Interviewer: The target is a bacterial inorganic triphosphatase: MPLEIERKFLVKNNNYRSLALPLIYRQGYLAILPEREVRVRLAGRKSYLSVKARVDETTRHEFEYAIPPEDAIFMLDNLCTGYCVEKLRYRIPDHGLIWEVDEYSGDNQGLVVAEIELPDPAYPFSKPEWIGEEITGDDRCLNAALALNPYKNWRDGGTFS

The starting minibinder is: SIMKIFAKYLIEYVEIGKKQGKEEFKERKDELIELLEFYRKVSNDPKDIKEIDEALKEVRAMKF

Structure prediction before any mutation:
């Protein structure tokens, strides 16, 4: 099972936009349950059907299958529960690591989250000048959480930190 | 829409590529055209198709 170690940040300006070509990400959930979720995602030119199942507090199973983009679009338009989560994702190489900057749109417009995946929790990294406050652990920004309670519902009363 | 925002930002990305030189500009322009043609092929929303077609017209006209 893959280990994901991520740190998450707000951005303080839009200079990241000039550093990479973004791709459209559209995702939605066929099911969101306490112990499992079923997600459809269009990621640029590729589309996936994913199942995540919780085993315990720290362990999850993940199964991901490539599916035709036309099928993914039909599912996203017609079969999802909750809100669609739409964003532009920039993948920005930096000192051997990759920053993923998600610029949300639609019901989540105004939210921009930068993530960096680390090989281990203590791995050193530098912050580009456009990186702002760390928000690691704020579960409201998880994509499944946004599908149930989009940023438009909490951006005015539920500010960060 | 997300398609209109996408097209706007990518056209700006291609424009910025001019500062990196002719080869970078051409690579960014070609990549943007390929992405827009893909989204046009798979889209069923007439509004998205219209926005894609407008973006394709604009980006194809861009010159170094």
């Amino acid at each position: 099972m893959p280990l994901e170690i991520e740190r998450k940040f707000l951005v303080k300006n839009n200079n990241y936009r000039s550093l990479a070509l973004p791709l459209i990400y559209r995702q939605g959930y066929l099911a969101i349950l306490p112990e499992r979720e079923v997600r459809v995602r269009l990621a640029g030119r590729k589309s996936y059907l994913s199942v995540k199942a919780r085993v315990d507090e720290t362990t999850r199973h993940e199964f991901e299958y490539a599916i035709p983009p036309e099928d993914a679009i039909f599912m996203l338009d017609n079969l999802c529960t909750g809100y669609c989560v739409e964003k532009l994702r920039y993948r920005i190489p930096d000192h051997g690591l990759i920053w993923e900057v998600d610029e949300y749109s639609g019901d989540n417009q105004g939210l921009v989250v930068a993530e960096i995946e680390l090989p281990d929790p203590a791995y050193p990294f530098s912050k580009p000048e456009w990186i702002g406050e760390e928000i690691t652990g704020d579960d409201r920004c998880l994509n499944a959480a946004l599908a149930l309670n989009p940023y438009k519902n909490w951006r005015d009363g539920g500010t960060f930190s | 829409s997300i398609m209109k925002i996408f097209a706007k930002y990518l056209i700006e990305y291609v424009e910025i590529g001019k500062k990196q030189g002719k080869e970078e500009f051409k690579e960014r322009k070609d990549e943007l055209i390929e992405l827009l043609e893909f989204y046009r092929k798979v889209s069923n929303d007439p509004k998205d198709i219209k926005e894609i077609d407008e973006a394709l017209k604009e980006v194809r006209a861009m010159k170094f």

Designer: All structures and binding effects here are inferred by computation, not measured.

Interviewer: The first trial is I2V. What does it do?

Designer: I2, in the binder's first helix, rests against target E86, K87 and L88. The replacement is predicted to weaken binding. No reliable pose emerges, but valine may be too short to reach that strand.

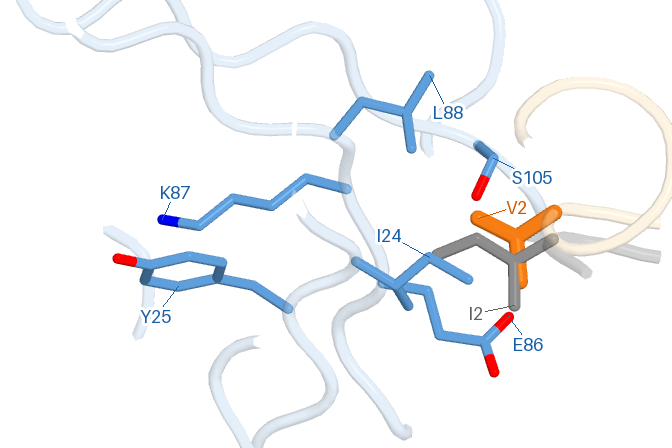
I2V near target E86, K87 and L88, with the old side chain gray, the new one orange and target residues blue. Only one of the repeated predictions is pictured each time, with dashes for its possible hydrogen bonds; the text follows the consensus of the predictions, so the two can differ.

Interviewer: What about Y13W?

Designer: Y13, on the same helix, lies over target S18, A20 and L21. Predicted binding is about the same, so tyrosine stays. Tryptophan also reaches target L19, apparently to little benefit.

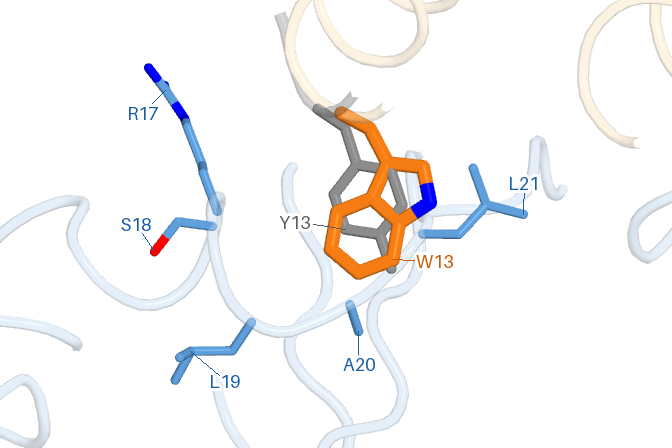
Y13W beside target S18, L19, A20 and L21.

Interviewer: And F38L, in the second helix?

Designer: F38 sits against target R45 and P69. Leucine is predicted to weaken binding. The complex cannot be modelled with confidence, though a shorter, branched side chain might fit this surface poorly.

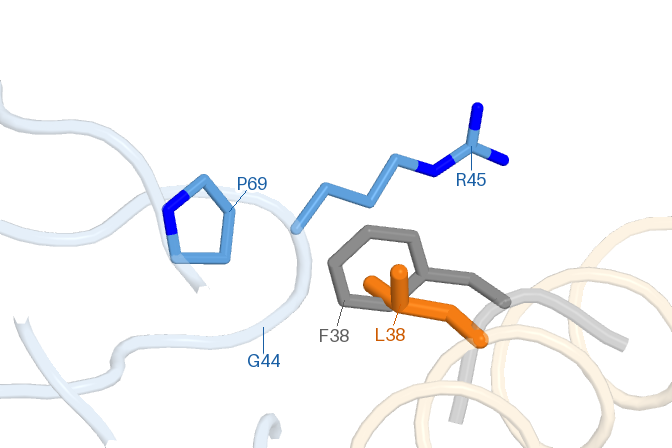
F38L with target G44, R45 and P69.

Interviewer: How does F38Y compare?

Designer: It replaces the same ring against target R45 and P69, and predicted binding hardly changes, so F38 remains. Tyrosine keeps only R45. Binder L35, Y39 and V42 also lose their respective contacts with target R45, G44 and I73, at no evident cost.

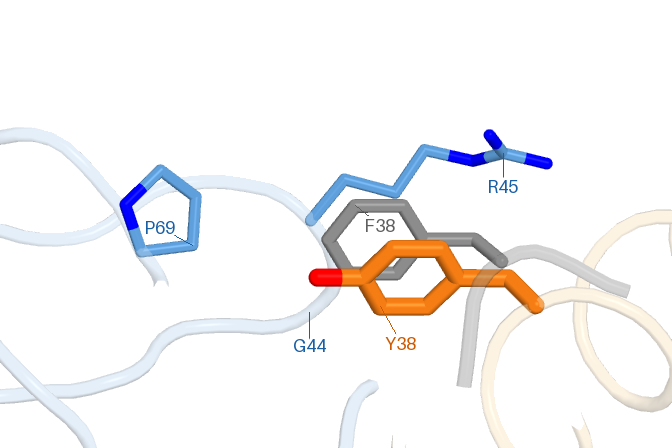
F38Y with target G44, R45 and P69.

Interviewer: What happens with Y9R?

Designer: Y9, in the first helix, touches target R17, L88 and E103, hydrogen bonding to R17 and E103. Arginine is predicted to strengthen binding greatly, and this variant becomes the current lead. R9 still lies against R17 and L88 and forms a salt bridge with E103, while binder F6 gains target L23. Pairing with the glutamate probably outweighs repulsion from the nearby positive R17.

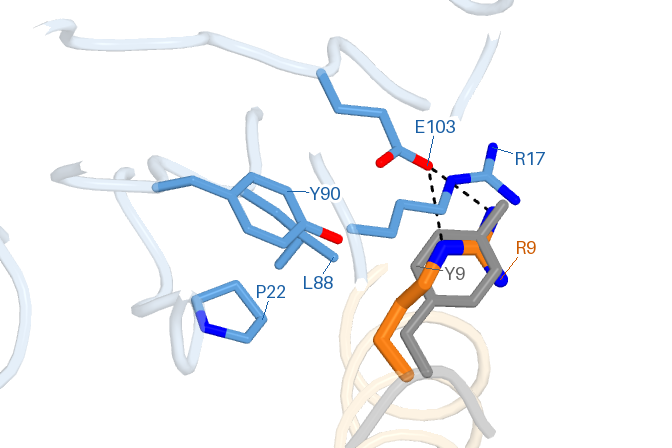
Y9R among target R17, L88 and E103.

Interviewer: What does E31F do to that lead?

Designer: E31, in the second helix, leans on target L21. The replacement is predicted to weaken binding severely. There is no dependable pose, so contacts cannot explain why. A neighboring leucine is evidently no guarantee that a hydrophobic ring will fit.

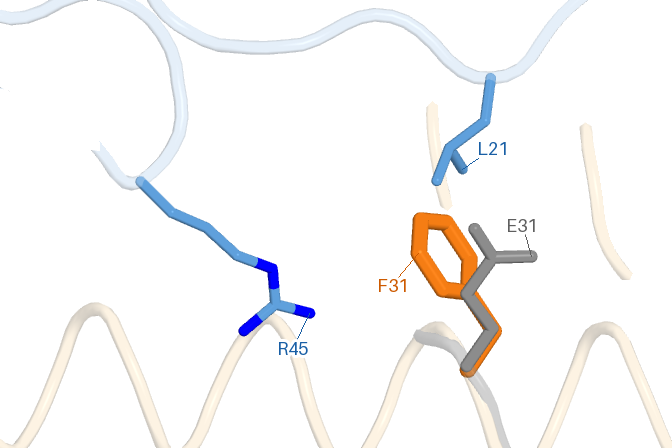
E31F overlaid on the earlier design's pose, with target L21 and R45.

Interviewer: And V42N, farther along that helix?

Designer: V42 nestles against target P69, E70 and I73. Asparagine is predicted to weaken binding. It holds no steady contact with the target, and binder L35 and F38 lose target R45 and P69 respectively, although some contacts form elsewhere. A polar amide probably suits the proline and isoleucine less well than valine does.

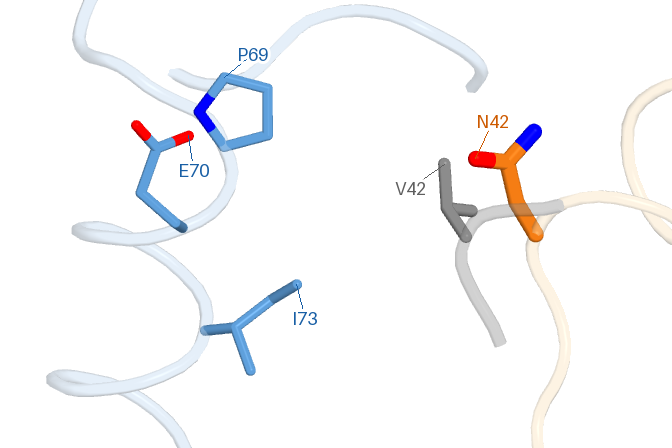
V42N facing target P69, E70 and I73.

Interviewer: How does Y39M fare?

Designer: Y39, also in the second helix, touches target I24 and hydrogen bonds to the backbone of target G44. A large weakening of binding is predicted. The variant's placement is uncertain, but methionine lacks both the ring and the hydroxyl, and either loss could matter.

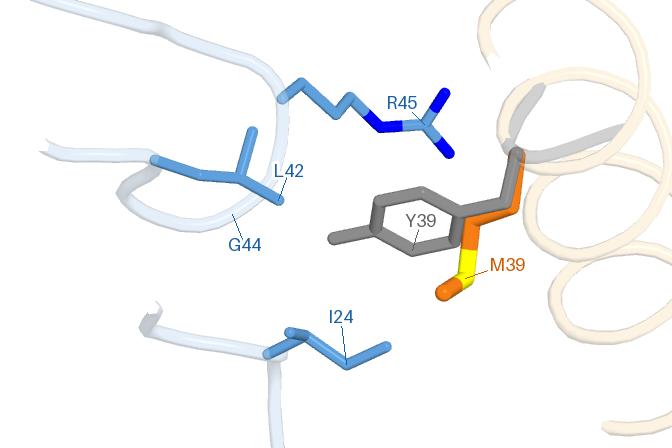
Y39M overlaid on the earlier design's pose, with target I24, L42, G44 and R45.

Interviewer: What about D45N?

Designer: D45, in a binder loop, sits close to another negative charge, target D77. This replacement is predicted to strengthen binding, and it joins Y9R in the current lead. N45 only grazes D77, so the gain likely comes from removing repulsion while keeping a similar shape.

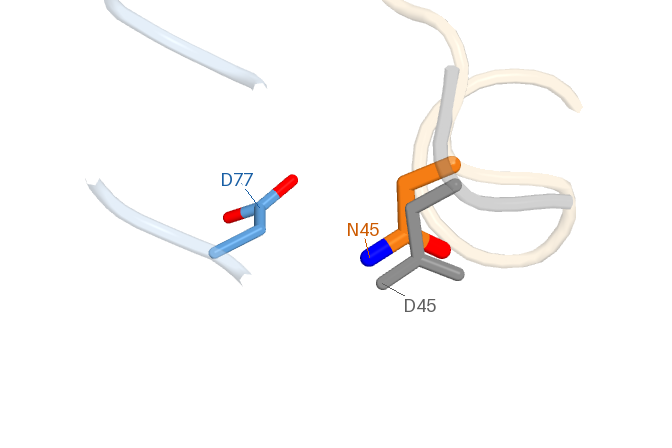
D45N beside target D77.

Interviewer: Back in the first helix, what does F6R do?

Designer: F6 lies against target L23, I24 and L88. Arginine is predicted to weaken binding sharply. It keeps I24 and L88 and makes a salt bridge with target E86, but binder I2 loses target K87 and L88, and binder M3 loses I24. The new ion pair and small gains elsewhere probably cannot pay for placing a charge on this hydrophobic patch.

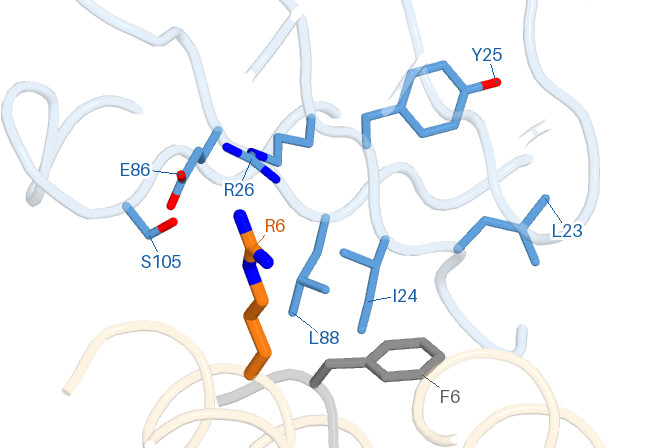
F6R among target L23, I24, E86 and L88.

Interviewer: And Y13F?

Designer: Y13 covers target S18, A20 and L21. Predicted binding is essentially unchanged, and the current lead stands. Phenylalanine touches the same residues, suggesting that the hydroxyl contributes little.

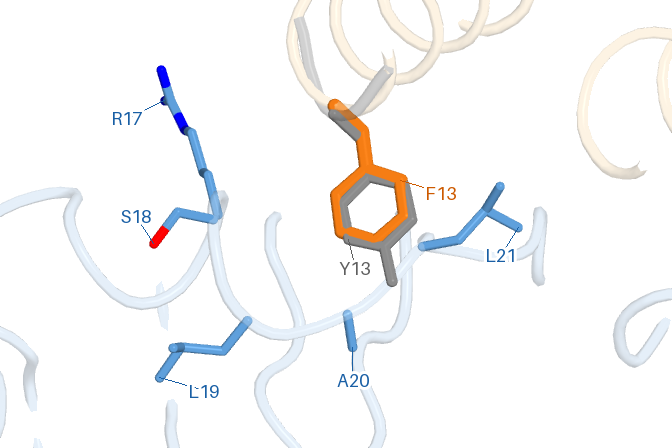
Y13F beside target S18, A20 and L21.

Interviewer: What comes of N44F?

Designer: N44, in the binder loop, only brushes target E70 and F74. The trial leaves predicted binding about level, so it is not carried forward. Phenylalanine settles against both residues, and the contacts do not explain why that brings no gain.

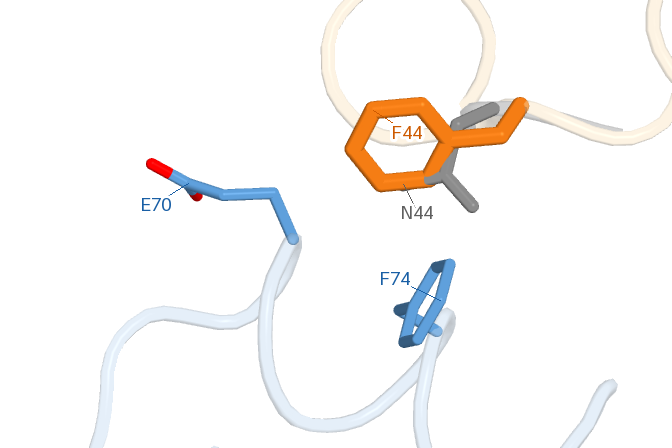
N44F near target E70 and F74.

Interviewer: How about L10A?

Designer: L10, in the first helix, presses on target L21 and P22. Alanine is predicted to strengthen binding, so the current lead now carries Y9R, D45N and L10A. A10 scarcely reaches L21, but binder I2 gains target I24 and binder F6 gains P22, while binder Y39 loses its hydrogen bond to target G44. The smaller side chain may let the helix seat more closely.

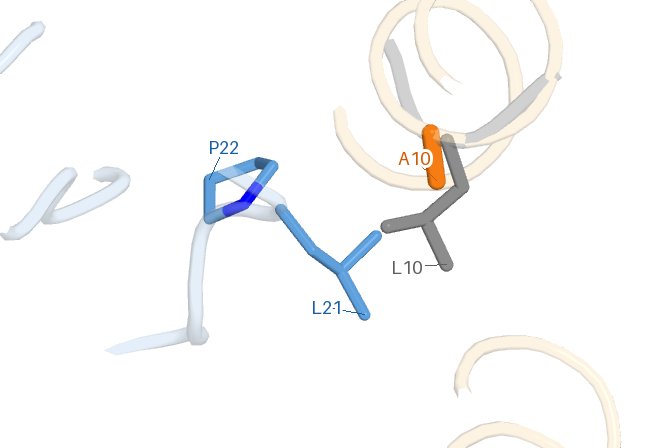
L10A beside target L21 and P22.

Interviewer: What happens with F6K?

Designer: F6 now contacts target P22, I24 and L88. Binding is predicted to weaken greatly. Lysine keeps I24 and L88 and hydrogen bonds to the P22 backbone, but binder I2 loses I24. As with arginine, a flexible, charged side chain seems a poor substitute for a ring on this nonpolar surface.

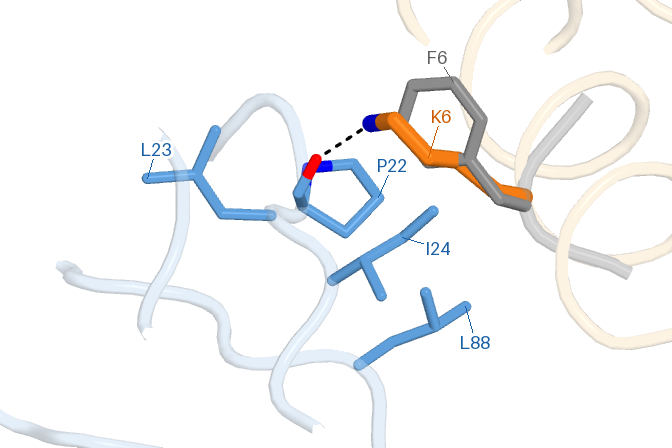
F6K among target P22, L23, I24 and L88.

Interviewer: And F38M?

Designer: F38 still meets target R45 and P69. Methionine is predicted to bind about as well, and the lead keeps phenylalanine. M38 touches only R45. Since tyrosine is also tolerated and leucine is not, reach or shape may matter more than aromaticity, although those trials use an earlier design.

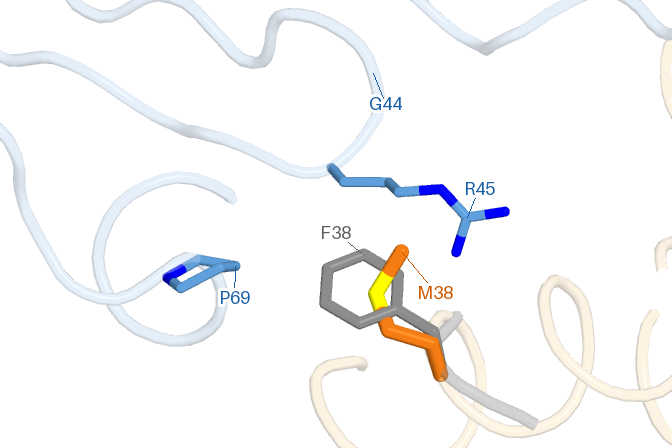
F38M with target G44, R45 and P69.

Interviewer: What does Y13W do in the current lead?

Designer: Here Y13 spans target S18, L19, A20 and L21. No appreciable change in binding is predicted, so tyrosine stays. Tryptophan keeps all but L19, and this stretch seems to accept any of the aromatic rings tried.

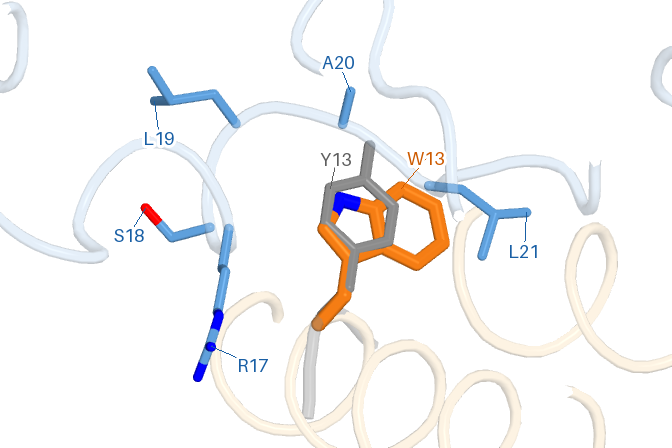
Y13W beside target S18, L19, A20 and L21.

Interviewer: Which design ranks best overall?

Designer: The one combining Y9R, L10A and D45N, which has a confidently modelled interface and is predicted to bind far more strongly than the start: SIMKIFAKRAIEYVEIGKKQGKEEFKERKDELIELLEFYRKVSNNPKDIKEIDEALKEVRAMKF

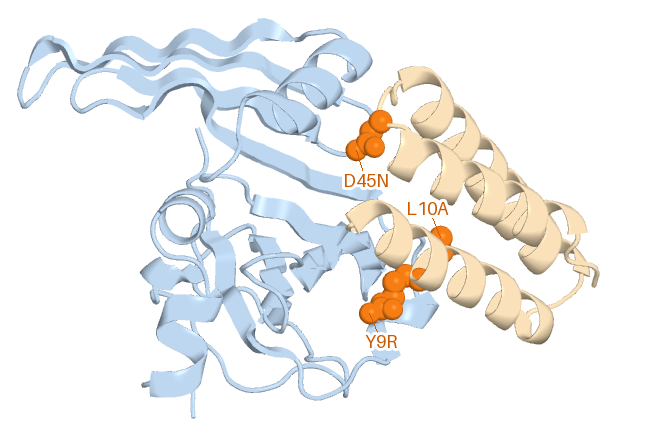
The whole final complex, with the target pale blue, the binder pale orange and side chains that differ from the start as orange spheres.

Interviewer: So what does this target want from a binder?

Designer: On the binder's first helix, the predictions favor hydrophobic I2 and F6 over target I24 and L88, with arginine at position 9 to pair with target E103. They prefer small alanine to leucine at 10, and accept tyrosine, phenylalanine or tryptophan at 13.

On the second helix, they favor keeping E31, a side chain with enough reach at 38 to meet target R45, tyrosine at 39 against target I24, and nonpolar valine at 42 against target P69 and I73. In the loop, they prefer a neutral residue at 45, near target D77.

They argue against positive charge at binder position 6, even when it makes a salt bridge, and against valine at 2, phenylalanine at 31, leucine at 38, methionine at 39 and asparagine at 42.